# Mutating an antibody Fv against a STAS domain-containing protein

Covering a protein surface means displacing its water. Nonpolar groups benefit from this, but buried polar groups need new partners. The site on this target, a STAS domain-containing protein from an unclassified Prasinovirus, mixes both kinds across several strands, nearby helices and an N-terminal tail.

Target sequence: MTPTQVGIKLNDTTSASELDSFFTQVWSQDKRVNIVLDATDCRRISLRRILSMKGVLDEHRHSSNKYIDHTVVLVNSRFARFILRAGLAIIKTERPVYISTPT

Starting Fv: VH: QVQLQQPGADLVRPGVSVKLSCKASGYDFKFFDINWVKQRPGQGLEWIGMISPLSDRTRLSQKFKDKATLTVDKSSSTAYMQLSSPTSEDSAVYYCARGSVYSYALAYWGQGTLVTVSA VL: DIVLTQSPASLTVSLGQRATISCRASKSVSDNLGIRLEWYQQKPGQPPKLLIYRGSNLDSGIPARFSGSGSRTDFTLTINPVEADDVATYYCQQDYGDESTFGGGTKLEIK

This is the structural model for those sequences.
Amino acid sequence: MTPTQVGIKLNDTTSASELDSFFTQVWSQDKRVNIVLDATDCRRISLRRILSMKGVLDEHRHSSNKYIDHTVVLVNSRFARFILRAGLAIIKTERPVYISTPT
Amino acid sequence: QVQLQQPGADLVRPGVSVKLSCKASGYDFKFFDINWVKQRPGQGLEWIGMISPLSDRTRLSQKFKDKATLTVDKSSSTAYMQLSSPTSEDSAVYYCARGSVYSYALAYWGQGTLVTVSA
Amino acid sequence: DIVLTQSPASLTVSLGQRATISCRASKSVSDNLGIRLEWYQQKPGQPPKLLIYRGSNLDSGIPARFSGSGSRTDFTLTINPVEADDVATYYCQQDYGDESTFGGGTKLEIK
């Protein structure tokens, strides 16, 4: 089964409700997916903000396990990568999450 | 800036396998698939296949399943396509291309390698 | 395998007029995730350039005089108004099936 790539662009005002809508739409296709979260325009990435998304991610754990092959989060700095990795160590996602920075 | 670098030309003897290269820069190579596209002189575009550097998984057009082999070298951020048993029908420009962030739409293209299979 | 049939094979339009290029798919290339149909421009000696993705979305830097429309099996690229820089061959591509395919191309010329 070949995964389909789907992506969403995030910014500093992206809400948990917007992520919830995105995931709900993705599952409606009943297809395995690779997800790209484009956070390259996010200028204020904080651990608190990342953890504020935990509720949405928890609600989608069963579907994530069923449909996601993997997720790539694109960030613009190594500092953002460090913060995001710290947040993901707490959230503990069902499927692999990779963090990509510009080289 | 995303760049895909291909050699401009390659002269190939019939029957001698050739390996075309596509060196990527400006992005994290392992997270984006590389597609290969054939175009014979004066002809349209043909999709050959794609490879995921993360998983080494490939998809190939049935037309090319016995002609093309796709590989990657993640340490050098380079994708390869090997053409087996080339004939004059394999003389073409071969492009590598990468999808956009949001879809498989081919947003980034190499300049192409002109393969000429000598008679 | 999804066959894309473009029409016409070539067209000639006057500068400033509307050009319309059709792409018909042998099967639907649309689902609830959207349309999986792209448009490319190719000038001689150059690689293809992405114009439109997912049926109707302009790629970054593409002028608004290019537009895409259609759904399921019938798609249209419209160039309005046509400018001298638009002389090229145009291709549609689907990425819905297990194998991606291109249309046969449409050559645009200005009289």

The prefixes H: and L: mark the antibody's heavy and light chains, and residues without a prefix belong to the target. Numbering runs sequentially along each chain. Each step was compared with the parent sequence, the best design up to that point. All structures and outcomes here are model predictions, untested by experiment.

Step 1. H:D28Y+H:R57D changed two charged residues. H:D28 in CDR-H1 had hydrogen-bonded to S100, and H:R57 in CDR-H2 had formed a salt bridge with D69. Predicted binding was much weaker. No reliable pose emerged, but swapping arginine for aspartate plausibly turned attraction to D69 into repulsion. The tyrosine may also have contributed.

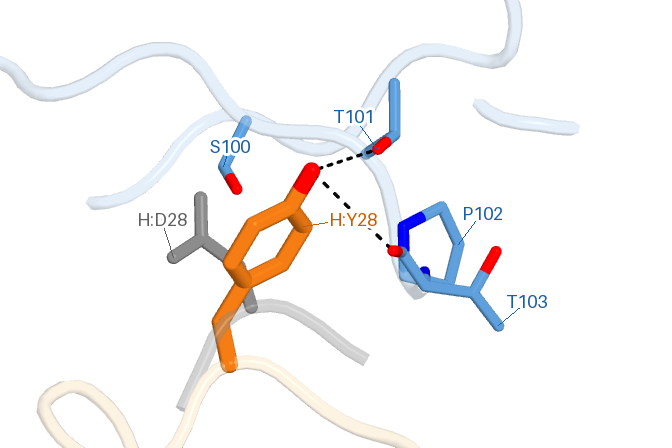
H:D28Y beside S100, T101 and T103, with the old side chain gray, the new one orange and target residues blue. In every panel, a dashed line is a polar contact in that particular model; a bond that most other predictions lack is treated as absent in the text.

Step 2. L:L33H replaced a CDR-L1 leucine that rested against V6, V26 and Q29, between a strand and a helix. This single mutation ranked far worse. The complex could not be modelled with confidence, though a flat, polar ring probably suits two valines less well than leucine does.

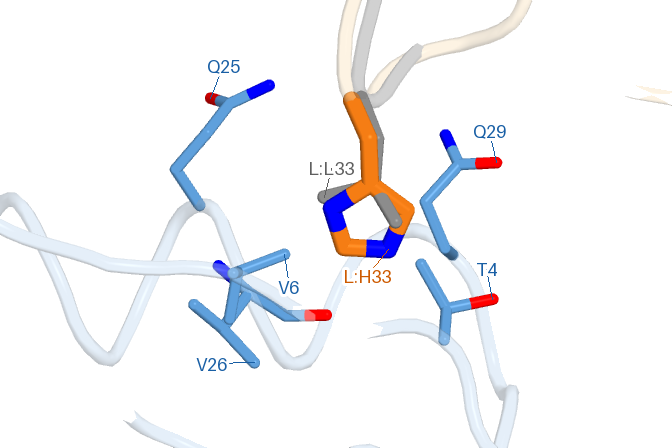
L:L33H among V6, V26 and Q29.

Step 3. L:L33V+L:R36L shortened the same leucine and replaced a CDR-L1 arginine that only grazed T4. The predicted effect was strongly negative, and the pose was uncertain. Valine is nonpolar but may lack the reach this patch requires, although its effect cannot be separated from the loss of the arginine.

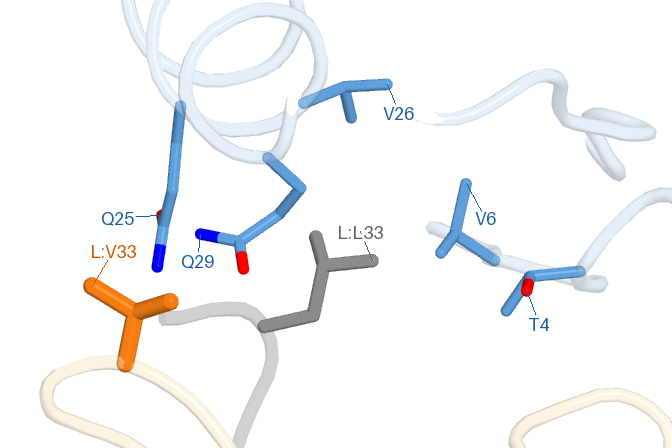
L:L33V, laid onto the parent's pose, near V6, V26 and Q29.

Step 4. H:F32L+H:Y104F altered two aromatics. H:F32 in CDR-H1 had leaned on L74, while H:Y104 in CDR-H3 had touched Q5 and hydrogen-bonded to the P3 backbone. The pair came out far behind in the prediction, with no dependable placement. Leucine may cover L74 less well, and phenylalanine offers no polar group to the target's backbone.

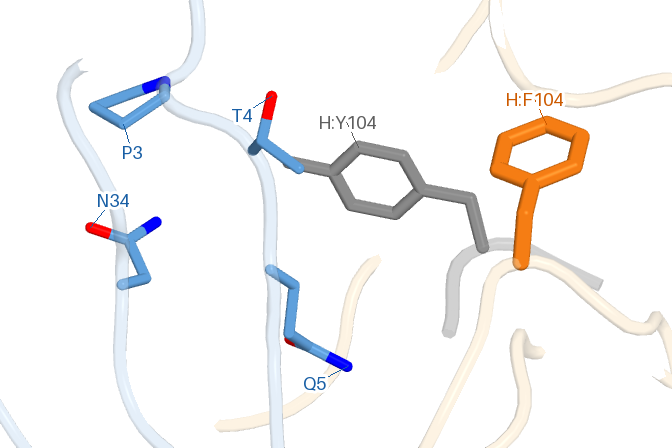
H:Y104F near P3, T4 and Q5.

Step 5. H:V101M+H:Y102W enlarged neighbors in CDR-H3. The valine had contacted V36, D38 and L74, with its backbone bonded to Q5. The tyrosine had lain over G7 and K9 and hydrogen-bonded to D38. The change was predicted to weaken binding greatly. The geometry was unresolved, but extra bulk could have pushed the loop off the strands, and tryptophan lacks the hydroxyl that suited D38.

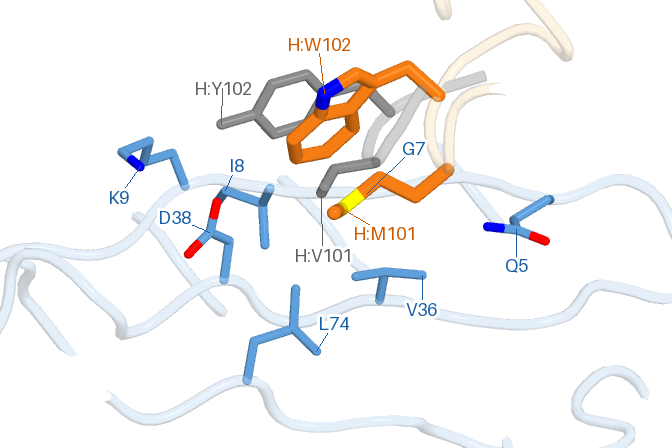
H:V101M+H:Y102W near G7, K9, V36, D38 and L74.

Step 6. H:F32V+H:Y104R revisited the phenylalanine beside L74 and the tyrosine beside P3 and Q5. It ranked worse and gave no trustworthy pose. Valine may have left a gap at L74, or the long, positive arginine may have fitted poorly by the tail.

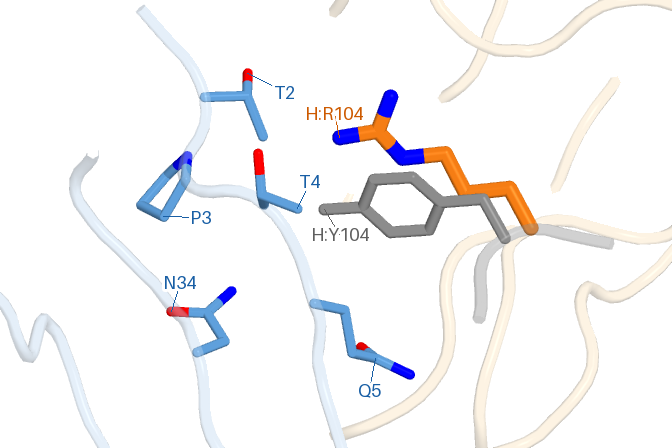
H:Y104R near P3, T4 and Q5.

Step 7. H:F31L+L:L33G reduced a CDR-H1 ring that touched V72, Y98 and S100, and removed the leucine side chain facing V6, V26 and Q29. Predicted binding was weaker. The new contacts could not be established, but both mutations give up nonpolar surface, and glycine may also loosen CDR-L1.

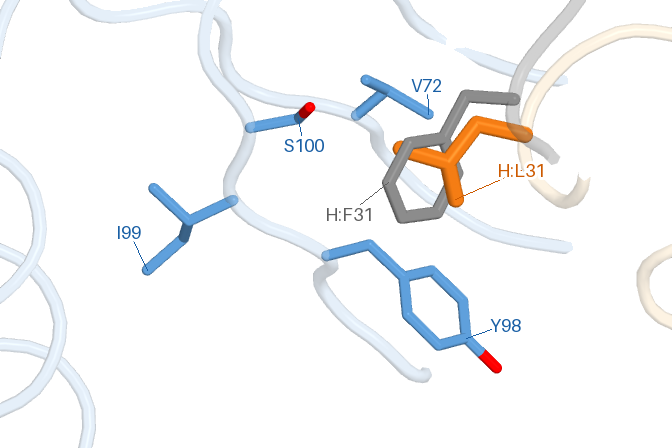
H:F31L beside V72, Y98 and S100.

Step 8. H:F32Y+H:L54I added a hydroxyl to the ring at L74 and reshaped a CDR-H2 leucine lying against H70 and Y98. The predicted effect was negative, with the binding mode left unclear. Both mutations look conservative, yet a hydroxyl can be costly to bury, and isoleucine branches closer to the backbone than leucine.

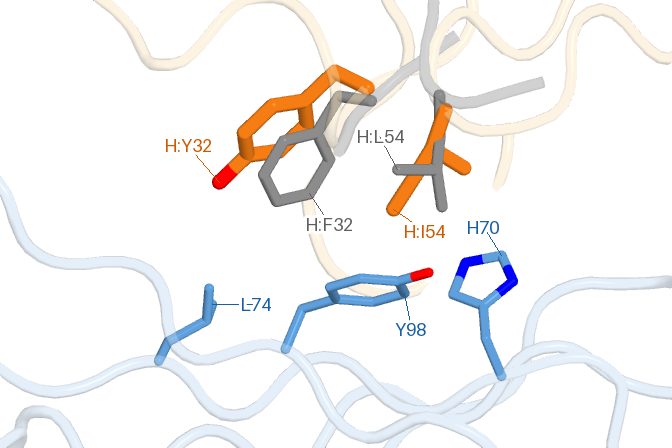
H:F32Y+H:L54I near H70, L74 and Y98.

Step 9. H:Y27F+H:R59L changed a CDR-H1 tyrosine with no persistent target contact and a CDR-H2 arginine that touched T2. The variant ranked far worse and could not be positioned reliably. Leucine may be too short and nonpolar for the threonine, though the tyrosine could also have mattered by supporting its loop.

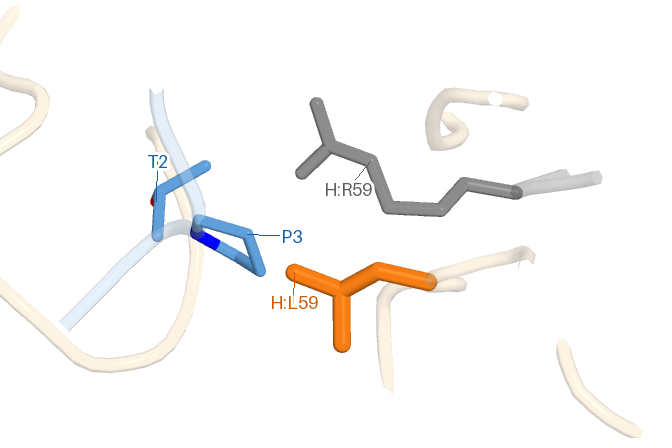
H:R59L beside T2 and P3.

Step 10. H:Y27F+H:L54V paired the same tyrosine mutation with a shortening of the leucine at H70 and Y98. It came out behind in the prediction, again without a settled pose. As with isoleucine, a branch near the backbone may fit these rings poorly, but neither mutation at H:L54 was tried alone.

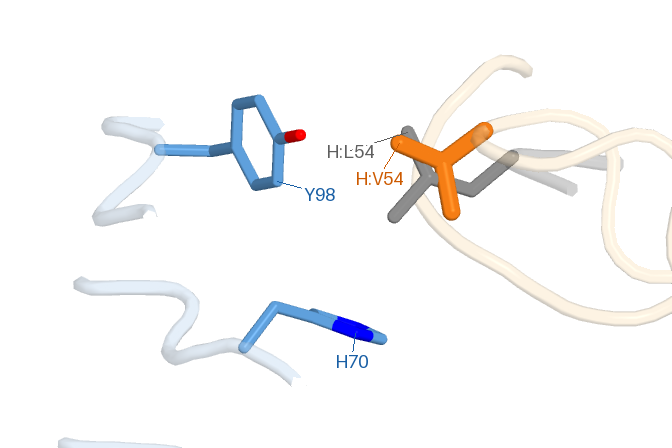
H:L54V beside H70 and Y98.

Step 11. H:Y104D+L:D98Y replaced the tyrosine at P3 and Q5, along with a CDR-L3 aspartate that had no lasting target contact. The pair was predicted to strengthen binding and became the parent sequence. H:D104 only brushed T4 and Q5, while L:Y98 settled against M1. Elsewhere, H:F32 reached Q5 and H:Y102 formed a backbone-to-backbone hydrogen bond with G7, although L:R36 came near the like-charged K31. The gain may reflect new nonpolar contact at M1, closer seating of CDR-H3, or both.

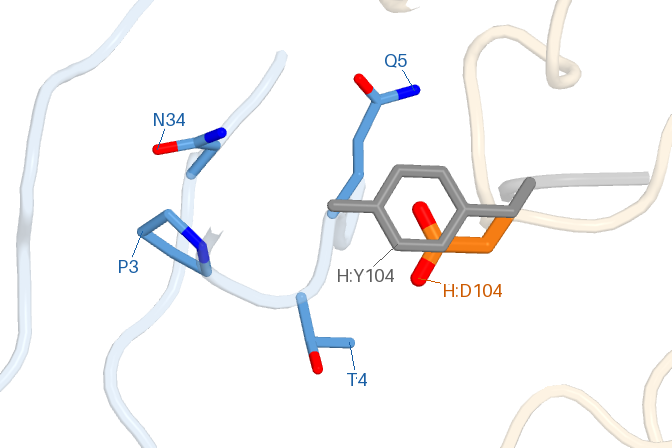
H:Y104D near P3, T4 and Q5.

Step 12. H:D33Y replaced a CDR-H1 aspartate that had only skimmed T2. The predicted effect was positive, and the mutation was carried forward. The tyrosine lay against T2 and P3 and hydrogen-bonded to both the P3 backbone and N34. H:V101 also gained contact with D38, and L:R36 was no longer close to K31. Tyrosine probably suits this spot because its ring covers the tail while its hydroxyl finds polar partners.

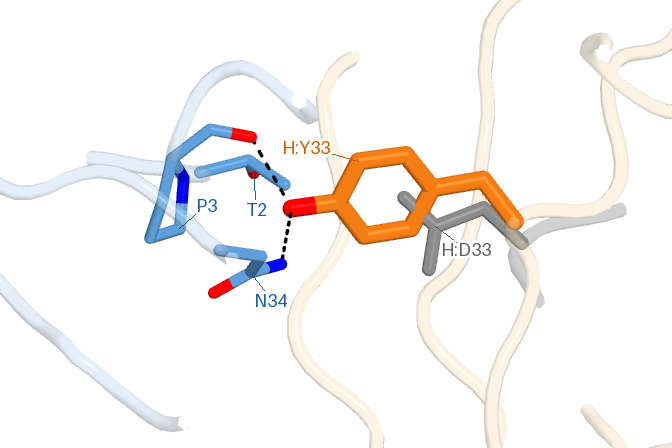
H:D33Y among T2, P3 and N34.

Step 13. H:D28E+H:S100N lengthened the aspartate bonded to the target's S100 and changed a CDR-H3 serine whose backbone bonded to Q5. This variant ranked better and became the parent sequence. H:E28 formed a salt bridge with R81, touched S100 and hydrogen-bonded to the T101 backbone. H:N100 kept the backbone bond to Q5 and H:S103 added one, while H:V101 lost touch with V36. Glutamate's extra reach is a plausible explanation, but the asparagine may share the credit.

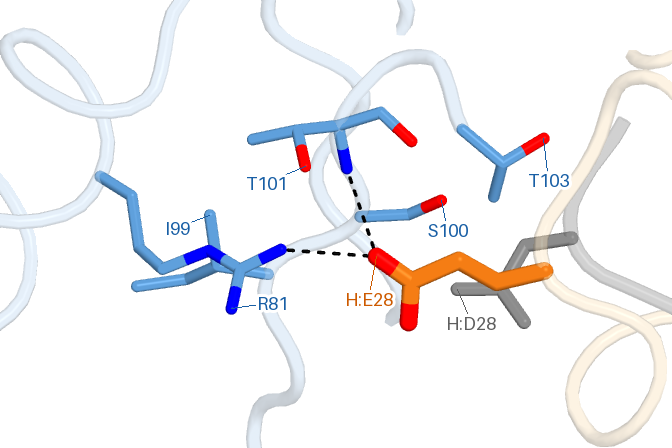
H:D28E near R81, S100 and T101.

Step 14. H:F32L+H:D104A changed the ring that now touched both Q5 and L74, and the aspartate that by now hydrogen-bonded to the Q5 backbone. Predicted binding was much weaker, and no convincing pose was found. Alanine cannot make that side-chain bond, and the smaller leucine may have left Q5 and L74 less well covered.

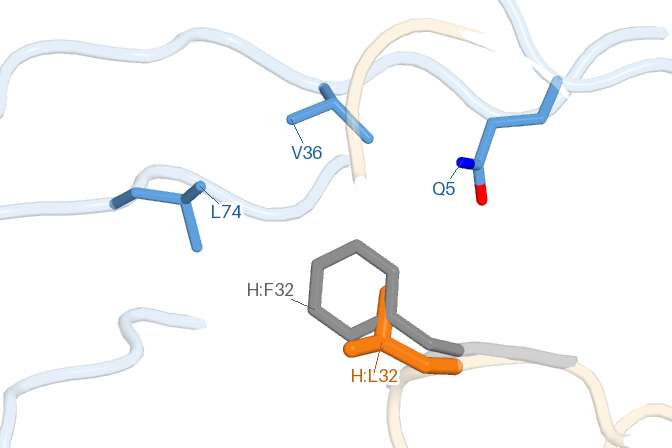
H:F32L near Q5, V36 and L74.

Step 15. H:S52L+L:R36Q replaced a CDR-H2 serine with no regular target contact and the arginine now resting on T4. The pair came out far behind in the prediction. H:L52 made only glancing contact with N34 and H70, and L:Q36 did not hold on to T4. H:R57 gained contact with T2 and P3, and L:D31 formed a salt bridge with K31. However, the hydrogen bonds from H:R59 to T2 and from H:D104 to the Q5 backbone disappeared, suggesting that a disturbed grip on the N-terminal segment outweighed those gains.

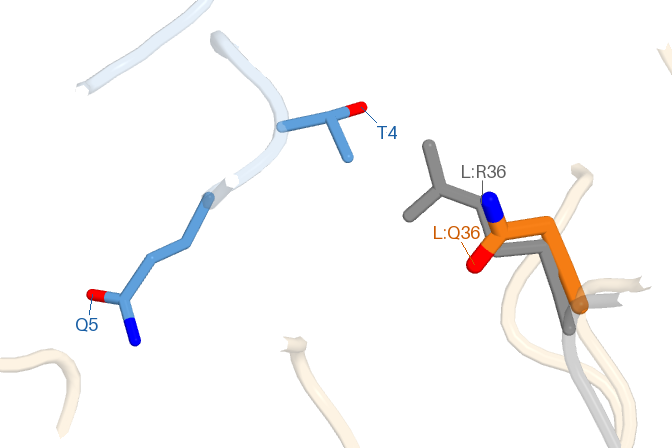
L:R36Q beside T4 and Q5.

The best design overall came from step 13 and carried H:D28E+H:D33Y+H:S100N+H:Y104D+L:D98Y. It ranked far better than the starting Fv, and its interface was predicted with confidence.

Final Fv: VH: QVQLQQPGADLVRPGVSVKLSCKASGYEFKFFYINWVKQRPGQGLEWIGMISPLSDRTRLSQKFKDKATLTVDKSSSTAYMQLSSPTSEDSAVYYCARGNVYSDALAYWGQGTLVTVSA VL: DIVLTQSPASLTVSLGQRATISCRASKSVSDNLGIRLEWYQQKPGQPPKLLIYRGSNLDSGIPARFSGSGSRTDFTLTINPVEADDVATYYCQQDYGYESTFGGGTKLEIK

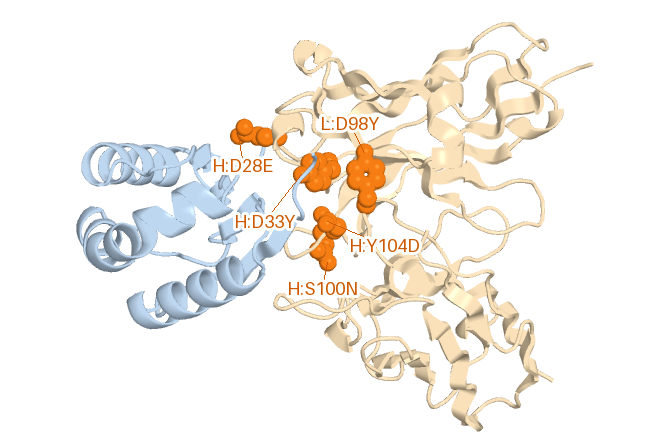
The whole final complex, with the target pale blue, the binder pale orange and side chains that differ from the start as orange spheres.

For this target, the predictions favor a binder that grips the N-terminal tail and the strand that follows it. CDR-H3 supplies backbone hydrogen bonds to Q5 and G7, with a compact H:V101 at L74, H:Y102 bonded to D38 and a small, polar H:D104 beside Q5. Tyrosines cover the tail, H:Y33 at T2 and P3 and L:Y98 at M1. Around the edge, the models favor complementary charges, H:E28 for R81 and H:R57 for D69, and arginines at T2 and T4, supplied by H:R59 and L:R36.

The nonpolar contacts appear sensitive to shape. The predictions favor keeping L:L33 against V6 and V26, H:F31 against V72 and Y98, H:F32 against L74, and H:L54 against H70 and Y98. They argue against shrinking these residues or making them more polar, enlarging H:V101 and H:Y102 together, or placing an acid opposite D69. The evidence is most direct for H:Y33 and L:L33, where single mutations were compared, and the rest is inferred from paired changes and modelled contacts.